Side-chain replacements in a minibinder against a bdelloid CBM21 protein

The target is a CBM21 domain-containing protein from Bdelloidea.

Target sequence: MTPPDQSANSLIQECIRNKLEQLCVVKTQLNLLSISPCRFDLSNFFKRSSSSASFNASKKLTNQYYLVSKYFTYKTNMIPLIYEQQVMLECLYTKDSIAYGTVRVHNRAYEKRVFARISENDWKTFEDIYGLHSMNYPNDNTDAFTFGLHLKTYDDNTKVPKQINFAICLQINNQELWDNNLGWNYILDILER

Starting binder sequence: GKEELAKESKEIREESPSDDAFSSIPSVKKLLPNVSEEEAKIIVKLNRIKIKLFDEIDELLKQ

Here is the predicted structure of the unmutated complex.
Amino acid sequence: MTPPDQSANSLIQECIRNKLEQLCVVKTQLNLLSISPCRFDLSNFFKRSSSSASFNASKKLTNQYYLVSKYFTYKTNMIPLIYEQQVMLECLYTKDSIAYGTVRVHNRAYEKRVFARISENDWKTFEDIYGLHSMNYPNDNTDAFTFGLHLKTYDDNTKVPKQINFAICLQINNQELWDNNLGWNYILDILER
Amino acid sequence: GKEELAKESKEIREESPSDDAFSSIPSVKKLLPNVSEEEAKIIVKLNRIKIKLFDEIDELLKQ
Repeated sequence: MTPPDQSANSLIQECIRNKLEQLCVVKTQLNLLSISPCRFDLSNFFKRSSSSASFNASKKLTNQYYLVSKYFTYKTNMIPLIYEQQVMLECLYTKDSIAYGTVRVHNRAYEKRVFARISENDWKTFEDIYGLHSMNYPNDNTDAFTFGLHLKTYDDNTKVPKQINFAICLQINNQELWDNNLGWNYILDILER
Repeated sequence: GKEELAKESKEIREESPSDDAFSSIPSVKKLLPNVSEEEAKIIVKLNRIKIKLFDEIDELLKQ
């Protein structure tokens, strides 16, 4: 037997992993559409001083930058890892200026809070974005939480950061447990159209 | 290898609603009465993509 047979099997397995990642994205999109939205209709709230020119510039700026997740890979066999570290980013999906994430946690208590801690400036400052409970999985005693990370609007005088770094926190039983991607953190690239 | 990937695919399938639940806009609205018509169309489309992805994985697992 020669290495080519092993190489073909490895390529088939990688293709399956890519399709599982696509299923993870679809699952995140379905979860977002199926949960009671914490969406807020802002059409009734007008910013004072939003002039016609400023309003038009705002619309162009919201289309000017987008997010890409090029380093996230779907992990198979995640349940043992979730039991070991209690919290893990399961899925990460980007569309335009928004990143959506699904976090899987070991269900060991009634009260759980999940957030992503994000930084645009190498952790000089940070912001916490809380996830909403989106699914219970009784067969493996886990829960899923889903969060949305919205790219900020940057004015003409602000240097736009190149990357967003983030890590995931589970608050349970007065403890904080982290998934920081083995110390590397998770990365979103900010790209200009 | 493949056995672990097949197990993972089966687990995701079992965690998902049945294919019939999101197969049409009326079925979506029965389960999710507060979604808009446009959101229901997207859910049906995503359900079809989900089904296709499972079929493709099943085919690759045979190889």

All structures and binding effects described here come from computation rather than measurement.

The first variant carries p.Phe54His in helix 4 of the binder, where the phenylalanine packs against target Leu23. By the model's reckoning, it binds about as well as the starting design, which remains the incumbent. Histidine keeps the contact, suggesting that a more polar ring can cover this leucine adequately.

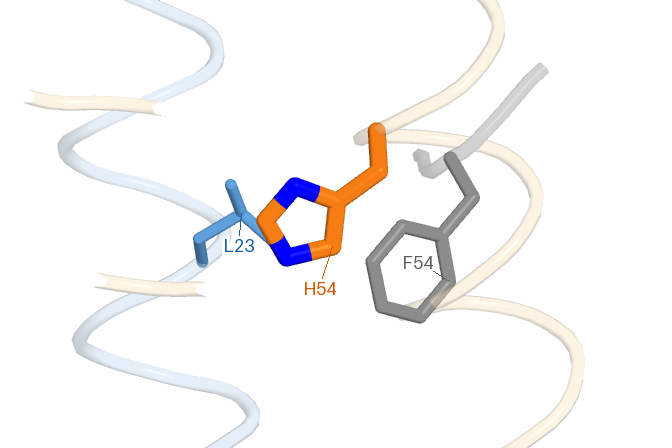
The p.Phe54His replacement beside target Leu23, with the old side chain in gray, the new one in orange and the target in blue. These views use one predicted model apiece and draw its polar contacts as dashes; the discussion ignores those that don't recur across predictions.

The replacement p.Glu39Asp shortens an acidic side chain in helix 4 that rests on target Leu33. No appreciable effect on affinity is expected, and the incumbent stays. Aspartate retains both the charge and the contact, so the extra methylene of glutamate appears dispensable.

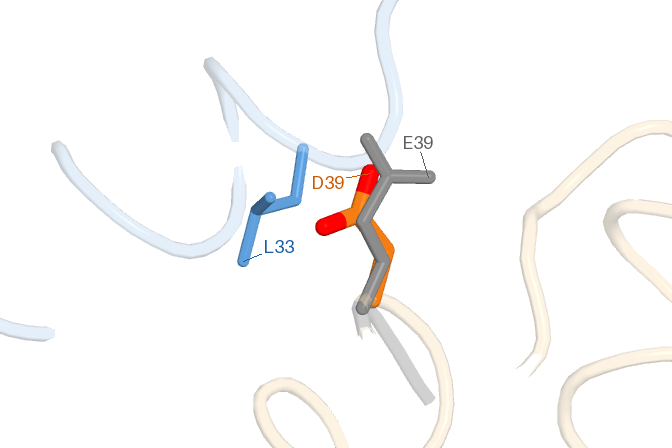
The p.Glu39Asp replacement with target Leu33.

In helix 1, p.Leu5Arg replaces a leucine that lies against target Gln13 and Ile16. Predicted binding is diminished, and the variant is set aside. Arginine finds no stable partner, and the binder shifts: its Glu8 loses target Leu20 and Tyr74, while its Phe22 meets target Phe40 and Phe45, and its Leu32 also reaches Phe40. A charged group is probably a poor substitute for the hydrophobic contact that helps seat this helix.

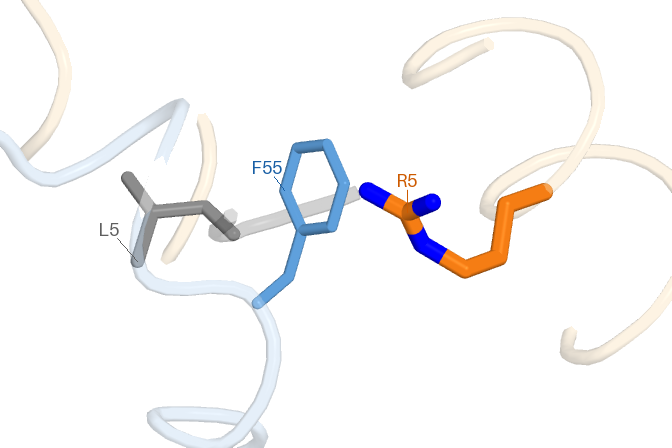
The p.Leu5Arg replacement with target Phe55, the old binder laid onto the new pose.

The next variant, p.Leu46Phe, enlarges a helix 4 residue in contact with target Val26, Gln29 and Leu30. The model rates it a weaker binder than the incumbent, which is retained. Phenylalanine keeps these neighbors and adds Leu33, and new contacts form from binder Ile12 to target Cys24 and from binder Ile57 to target Leu23. However, binder Ile43 loses target Leu30, and binder Glu8 loses Tyr74. The ring may therefore be accommodated only at the expense of the fit elsewhere.

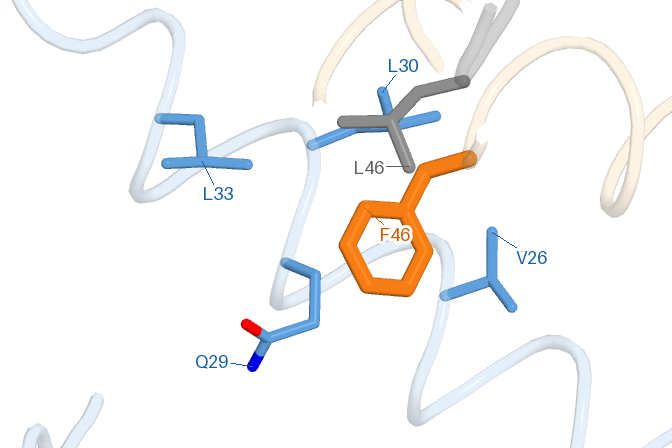
The p.Leu46Phe replacement with target Val26, Gln29, Leu30 and Leu33.

The combination p.Glu8Leu/p.Val35Trp/p.Ile57Gln alters helix 1, a loop and helix 4. Glu8 packs against target Leu20, Tyr74 and Thr76 and hydrogen-bonds to Tyr74; Val35 grazes target Leu33; Ile57 sits against target Ile16, Lys19 and Leu20. The predicted effect on affinity is severely detrimental, and the incumbent stands. No reliable binding arrangement emerges. Removing a hydrogen-bonding group and placing an amide on a hydrophobic patch are both plausible causes, but the replacements cannot be judged separately.

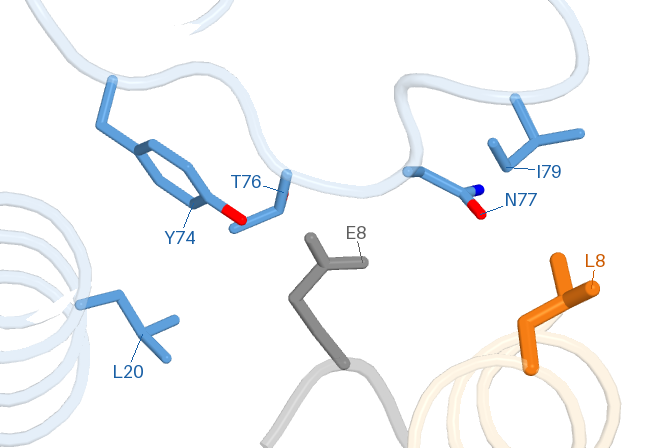
The p.Glu8Leu replacement with target Leu20, Tyr74, Thr76, Asn77 and Ile79, the variant laid onto the earlier design's pose.

A single replacement, p.Ile57Thr, changes the same isoleucine over target Ile16, Lys19 and Leu20. Computed binding is greatly diminished, and the variant is discarded. The model cannot place the binder with confidence. Threonine retains the branching of isoleucine but is smaller and bears a hydroxyl, so this site probably needs a substantial nonpolar side chain. That reading also fits the preceding glutamine variant.

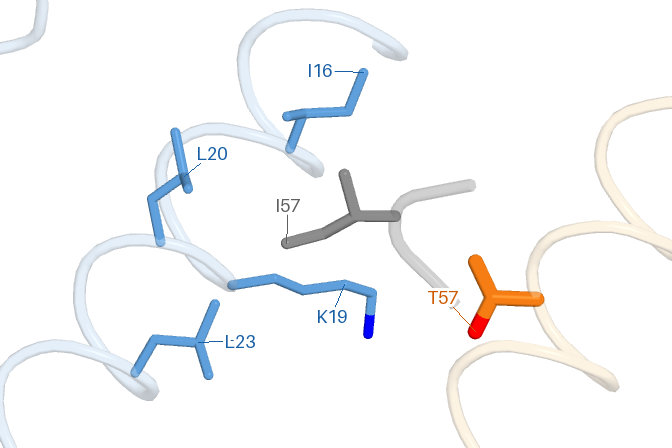
The p.Ile57Thr replacement with target Ile16, Lys19, Leu20 and Leu23, the variant laid onto the earlier design's pose.

In p.Glu8Val/p.Glu56Val/p.Leu60Glu, the glutamate bonded to target Tyr74 is replaced along with two helix 4 residues. Glu56 forms a salt bridge with target Lys19, and Leu60 packs against target Cys15, Ile16 and Lys19. By the model's estimate, this is a far weaker binder than the incumbent, and it is not kept. Its position on the target is uncertain. The loss of polar bonds and the arrival of a charge beside Ile16 could each contribute.

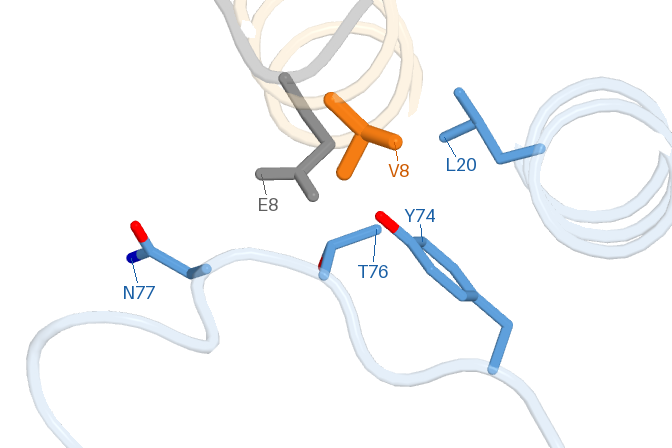
The p.Glu8Val replacement with target Leu20, Tyr74, Thr76 and Asn77, the variant laid onto the earlier design's pose.

The replacement p.Leu53Ala trims a helix 4 side chain that touches target Lys19, Gln22 and Leu23. The expected effect on affinity is beneficial, and this variant becomes the incumbent. Alanine retains only Leu23, while binder Leu60 gains a contact with target Ile12. The smaller residue may let the end of the helix settle differently, although the contacts do not fully explain the gain.

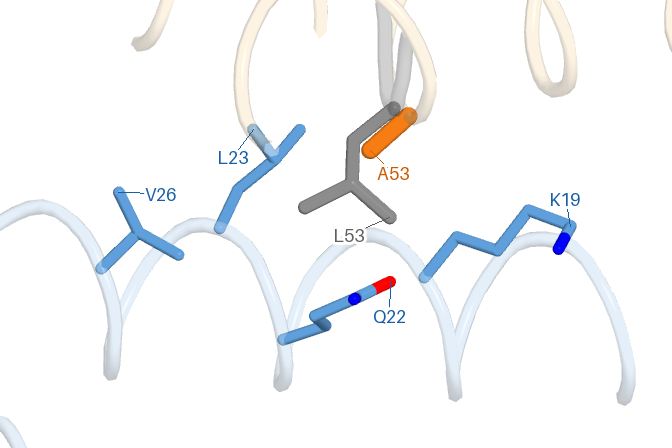
The p.Leu53Ala replacement with target Lys19, Gln22, Leu23 and Val26.

On this background, p.Ile42Glu puts an acidic residue in helix 4 where isoleucine touches target Leu33. Modelled binding is enhanced, and the replacement is carried forward. Glutamate still packs against Leu33, presumably through its methylene groups, with the carboxylate free to face water. No new interaction accounts for the improvement.

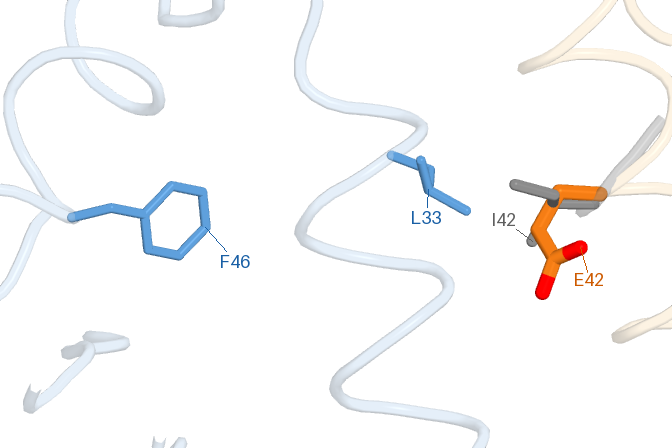
The p.Ile42Glu replacement with target Leu33 and Phe46.

The next variant is p.Glu8Asp/p.Val35Leu/p.Leu60Ser. In the incumbent, Glu8 packs against target Leu20 and Thr76 and hydrogen-bonds to Tyr74 and the backbone of Asn77. Val35 brushes target Leu33, and Leu60 lies against target Ile12, Cys15, Ile16 and Lys19. The model judges the variant a much weaker binder, leaving the incumbent in place. No dependable complex is obtained. Aspartate may be too short for the hydrogen bonds, and serine too small and polar for the leucine's site, but neither is tested alone.

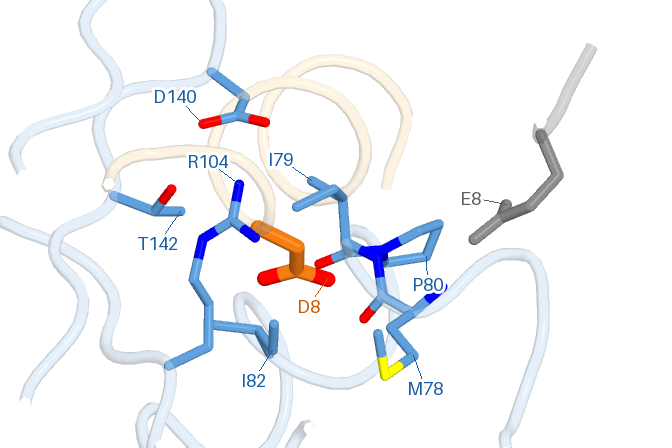
The p.Glu8Asp replacement with target Met78, Ile79, Pro80, Ile82, Arg104, Asp140 and Thr142, the variant laid onto the earlier design's pose.

In p.Arg13Tyr/p.Asn47Ala/p.Phe54Leu, only Phe54, on target Leu23, has a persistent contact to begin with; binder Arg13 in helix 1 and Asn47 in helix 4 have none. The computed effect on affinity is strongly detrimental, and the variant is dropped. The binder has no well-defined placement. Since histidine is tolerated at position 54, a flat ring may matter there, but the other replacements could equally disturb the binder's own fold.

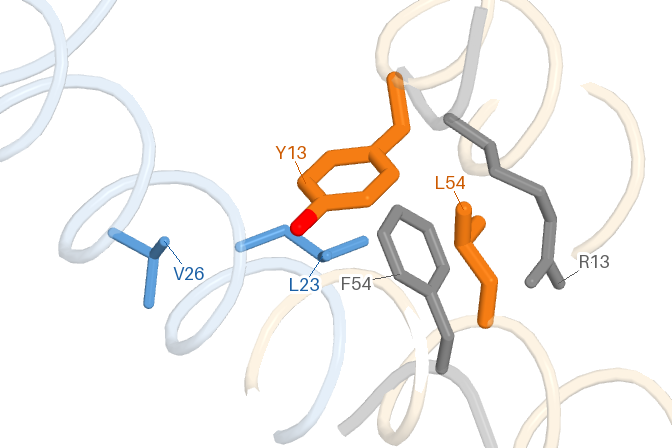
The p.Phe54Leu and p.Arg13Tyr replacements with target Leu23 and Val26.

The variant p.Ile12Leu/p.Ser16Leu/p.Ala53Leu introduces leucine at three sites. Binder Ile12 in helix 1 only skims target Leu20, Leu23 and Tyr74, Ser16 in the following loop has no lasting contact, and Ala53 touches target Leu23. Predicted binding is enhanced, making this the incumbent. Binder Leu12 packs against target Leu23 and Lys27, binder Leu16 also meets Lys27, and Leu53 recovers Lys19 and Gln22. The long hydrocarbon stem of a lysine is a suitable surface for leucine, which may explain the gain. No replacement can be credited alone, and the earlier result with alanine leaves it unclear whether restoring Leu53 helps.

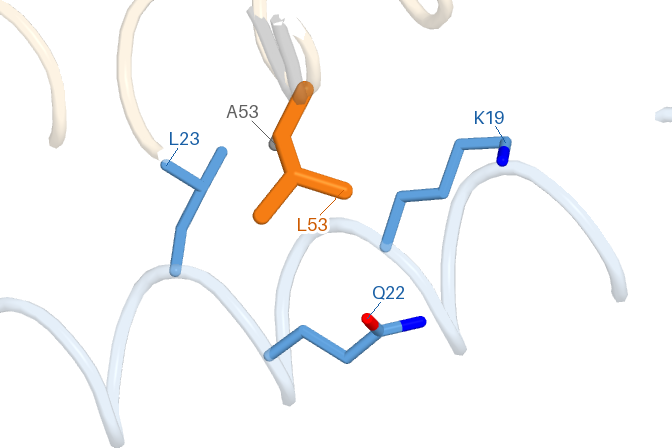
The p.Ala53Leu replacement with target Lys19, Gln22 and Leu23.

The replacement p.Lys45Ser concerns a helix 4 lysine with no regular partner on the target. In the model's assessment, the variant binds more weakly than the incumbent, and it is not adopted. Serine makes no steady contact either, so the interface offers no explanation. Its lower helix propensity could play a part in this background.

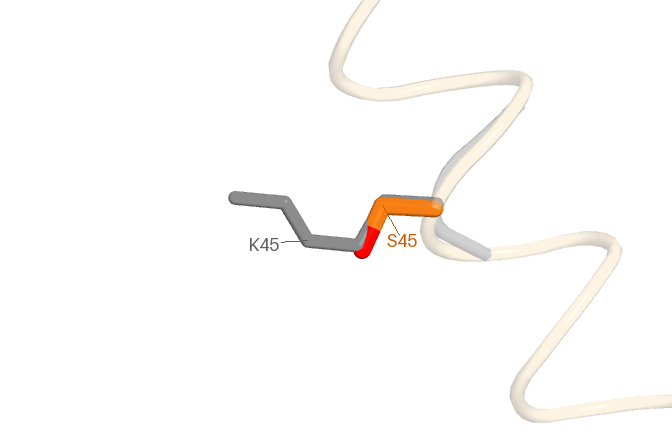
The p.Lys45Ser replacement, with no target residue near enough to be drawn.

With p.Glu8Gln, an amide replaces the carboxylate of a residue that touches target Leu20, Tyr74 and Thr76 and hydrogen-bonds to Tyr74 and the Asn77 backbone. The predicted effect on affinity is detrimental, so glutamate stays. Glutamine still packs against Leu20 and Thr76 but loses Tyr74 and both hydrogen bonds. Because the side chains are nearly equal in size, the carboxylate itself appears important, consistent with the variants bearing leucine or valine here. The aspartate variant hints that reach also matters.

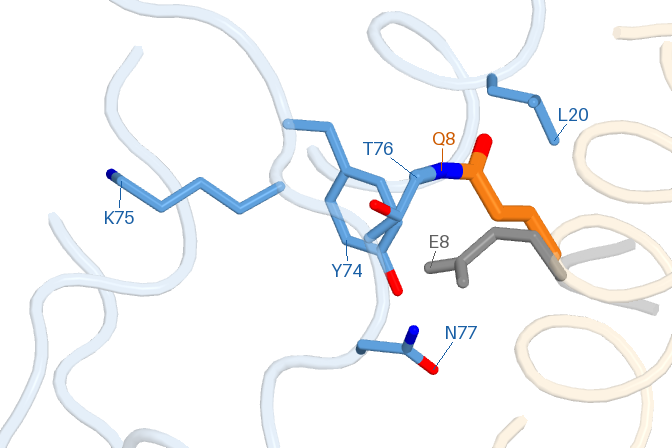
The p.Glu8Gln replacement with target Leu20, Tyr74, Lys75, Thr76 and Asn77.

The combination p.Glu11Lys/p.Glu39Asp/p.Lys45Ser reverses a charge in helix 1 and revisits two earlier replacements. Glu11 and Lys45 have no persistent target contacts, while Glu39 rests on target Leu33. Computed binding is enhanced, and the variant becomes the incumbent. Asp39 keeps Leu33 and gains a hydrogen bond to target Ser36, Ser45 remains without a partner, and Lys11 lies near the like charge of target Arg104. The new bond may help, but on their own in earlier designs Asp39 is neutral and Ser45 unfavorable. The gain thus belongs to the combination and is only partly explained.

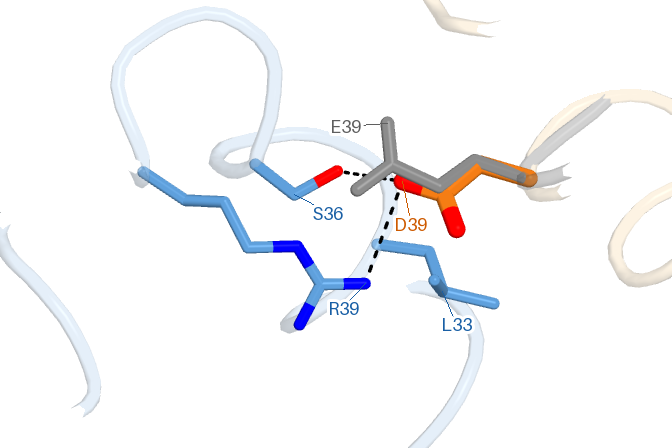
The p.Glu39Asp replacement with target Leu33, Ser36 and Arg39.

This design is the best overall, with a confidently modelled interface and predicted binding far stronger than at the start. It carries p.Glu11Lys/p.Ile12Leu/p.Ser16Leu/p.Glu39Asp/p.Ile42Glu/p.Lys45Ser, with position 53 back at its original leucine.

Final binder sequence: GKEELAKESKKLREELPSDDAFSSIPSVKKLLPNVSEEDAKEIVSLNRIKIKLFDEIDELLKQ

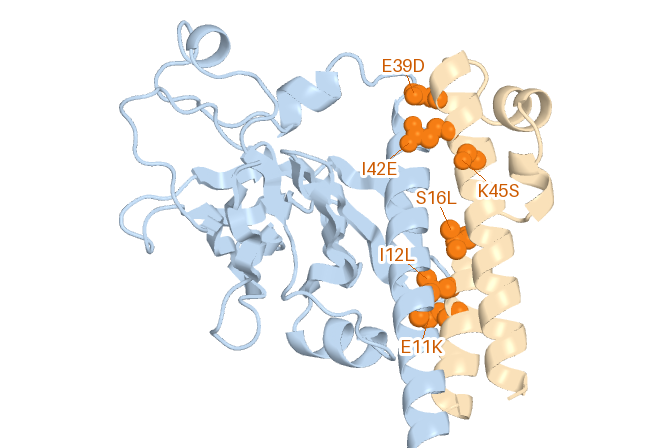
The whole final complex, with the target in pale blue, the binder in pale orange and side chains that differ from the start as orange spheres.

The predictions favor a binder that covers the target's helical hydrophobic strip, formed by Ile16, Leu20, Leu23, Val26, Leu30 and Leu33. Aliphatic side chains suit binder positions 5, 46 and 57 and probably 60, and the best design adds leucines at 12 and 16 against target Lys27. Position 54 accepts phenylalanine or histidine, position 53 alanine or leucine, and positions 39 and 42 acidic residues beside target Leu33. Among the polar contacts, the evidence is clearest for glutamate at position 8, bonded to target Tyr74 and the Asn77 backbone. Salt bridges from binder Glu15 to target Lys27 and Arg104, and from binder Glu56 to target Lys19, are present in both the starting and final designs, though neither is tested alone. The predictions argue against polar residues at 57, arginine at 5, a bulky ring at 46 and removal of the carboxylate at 8.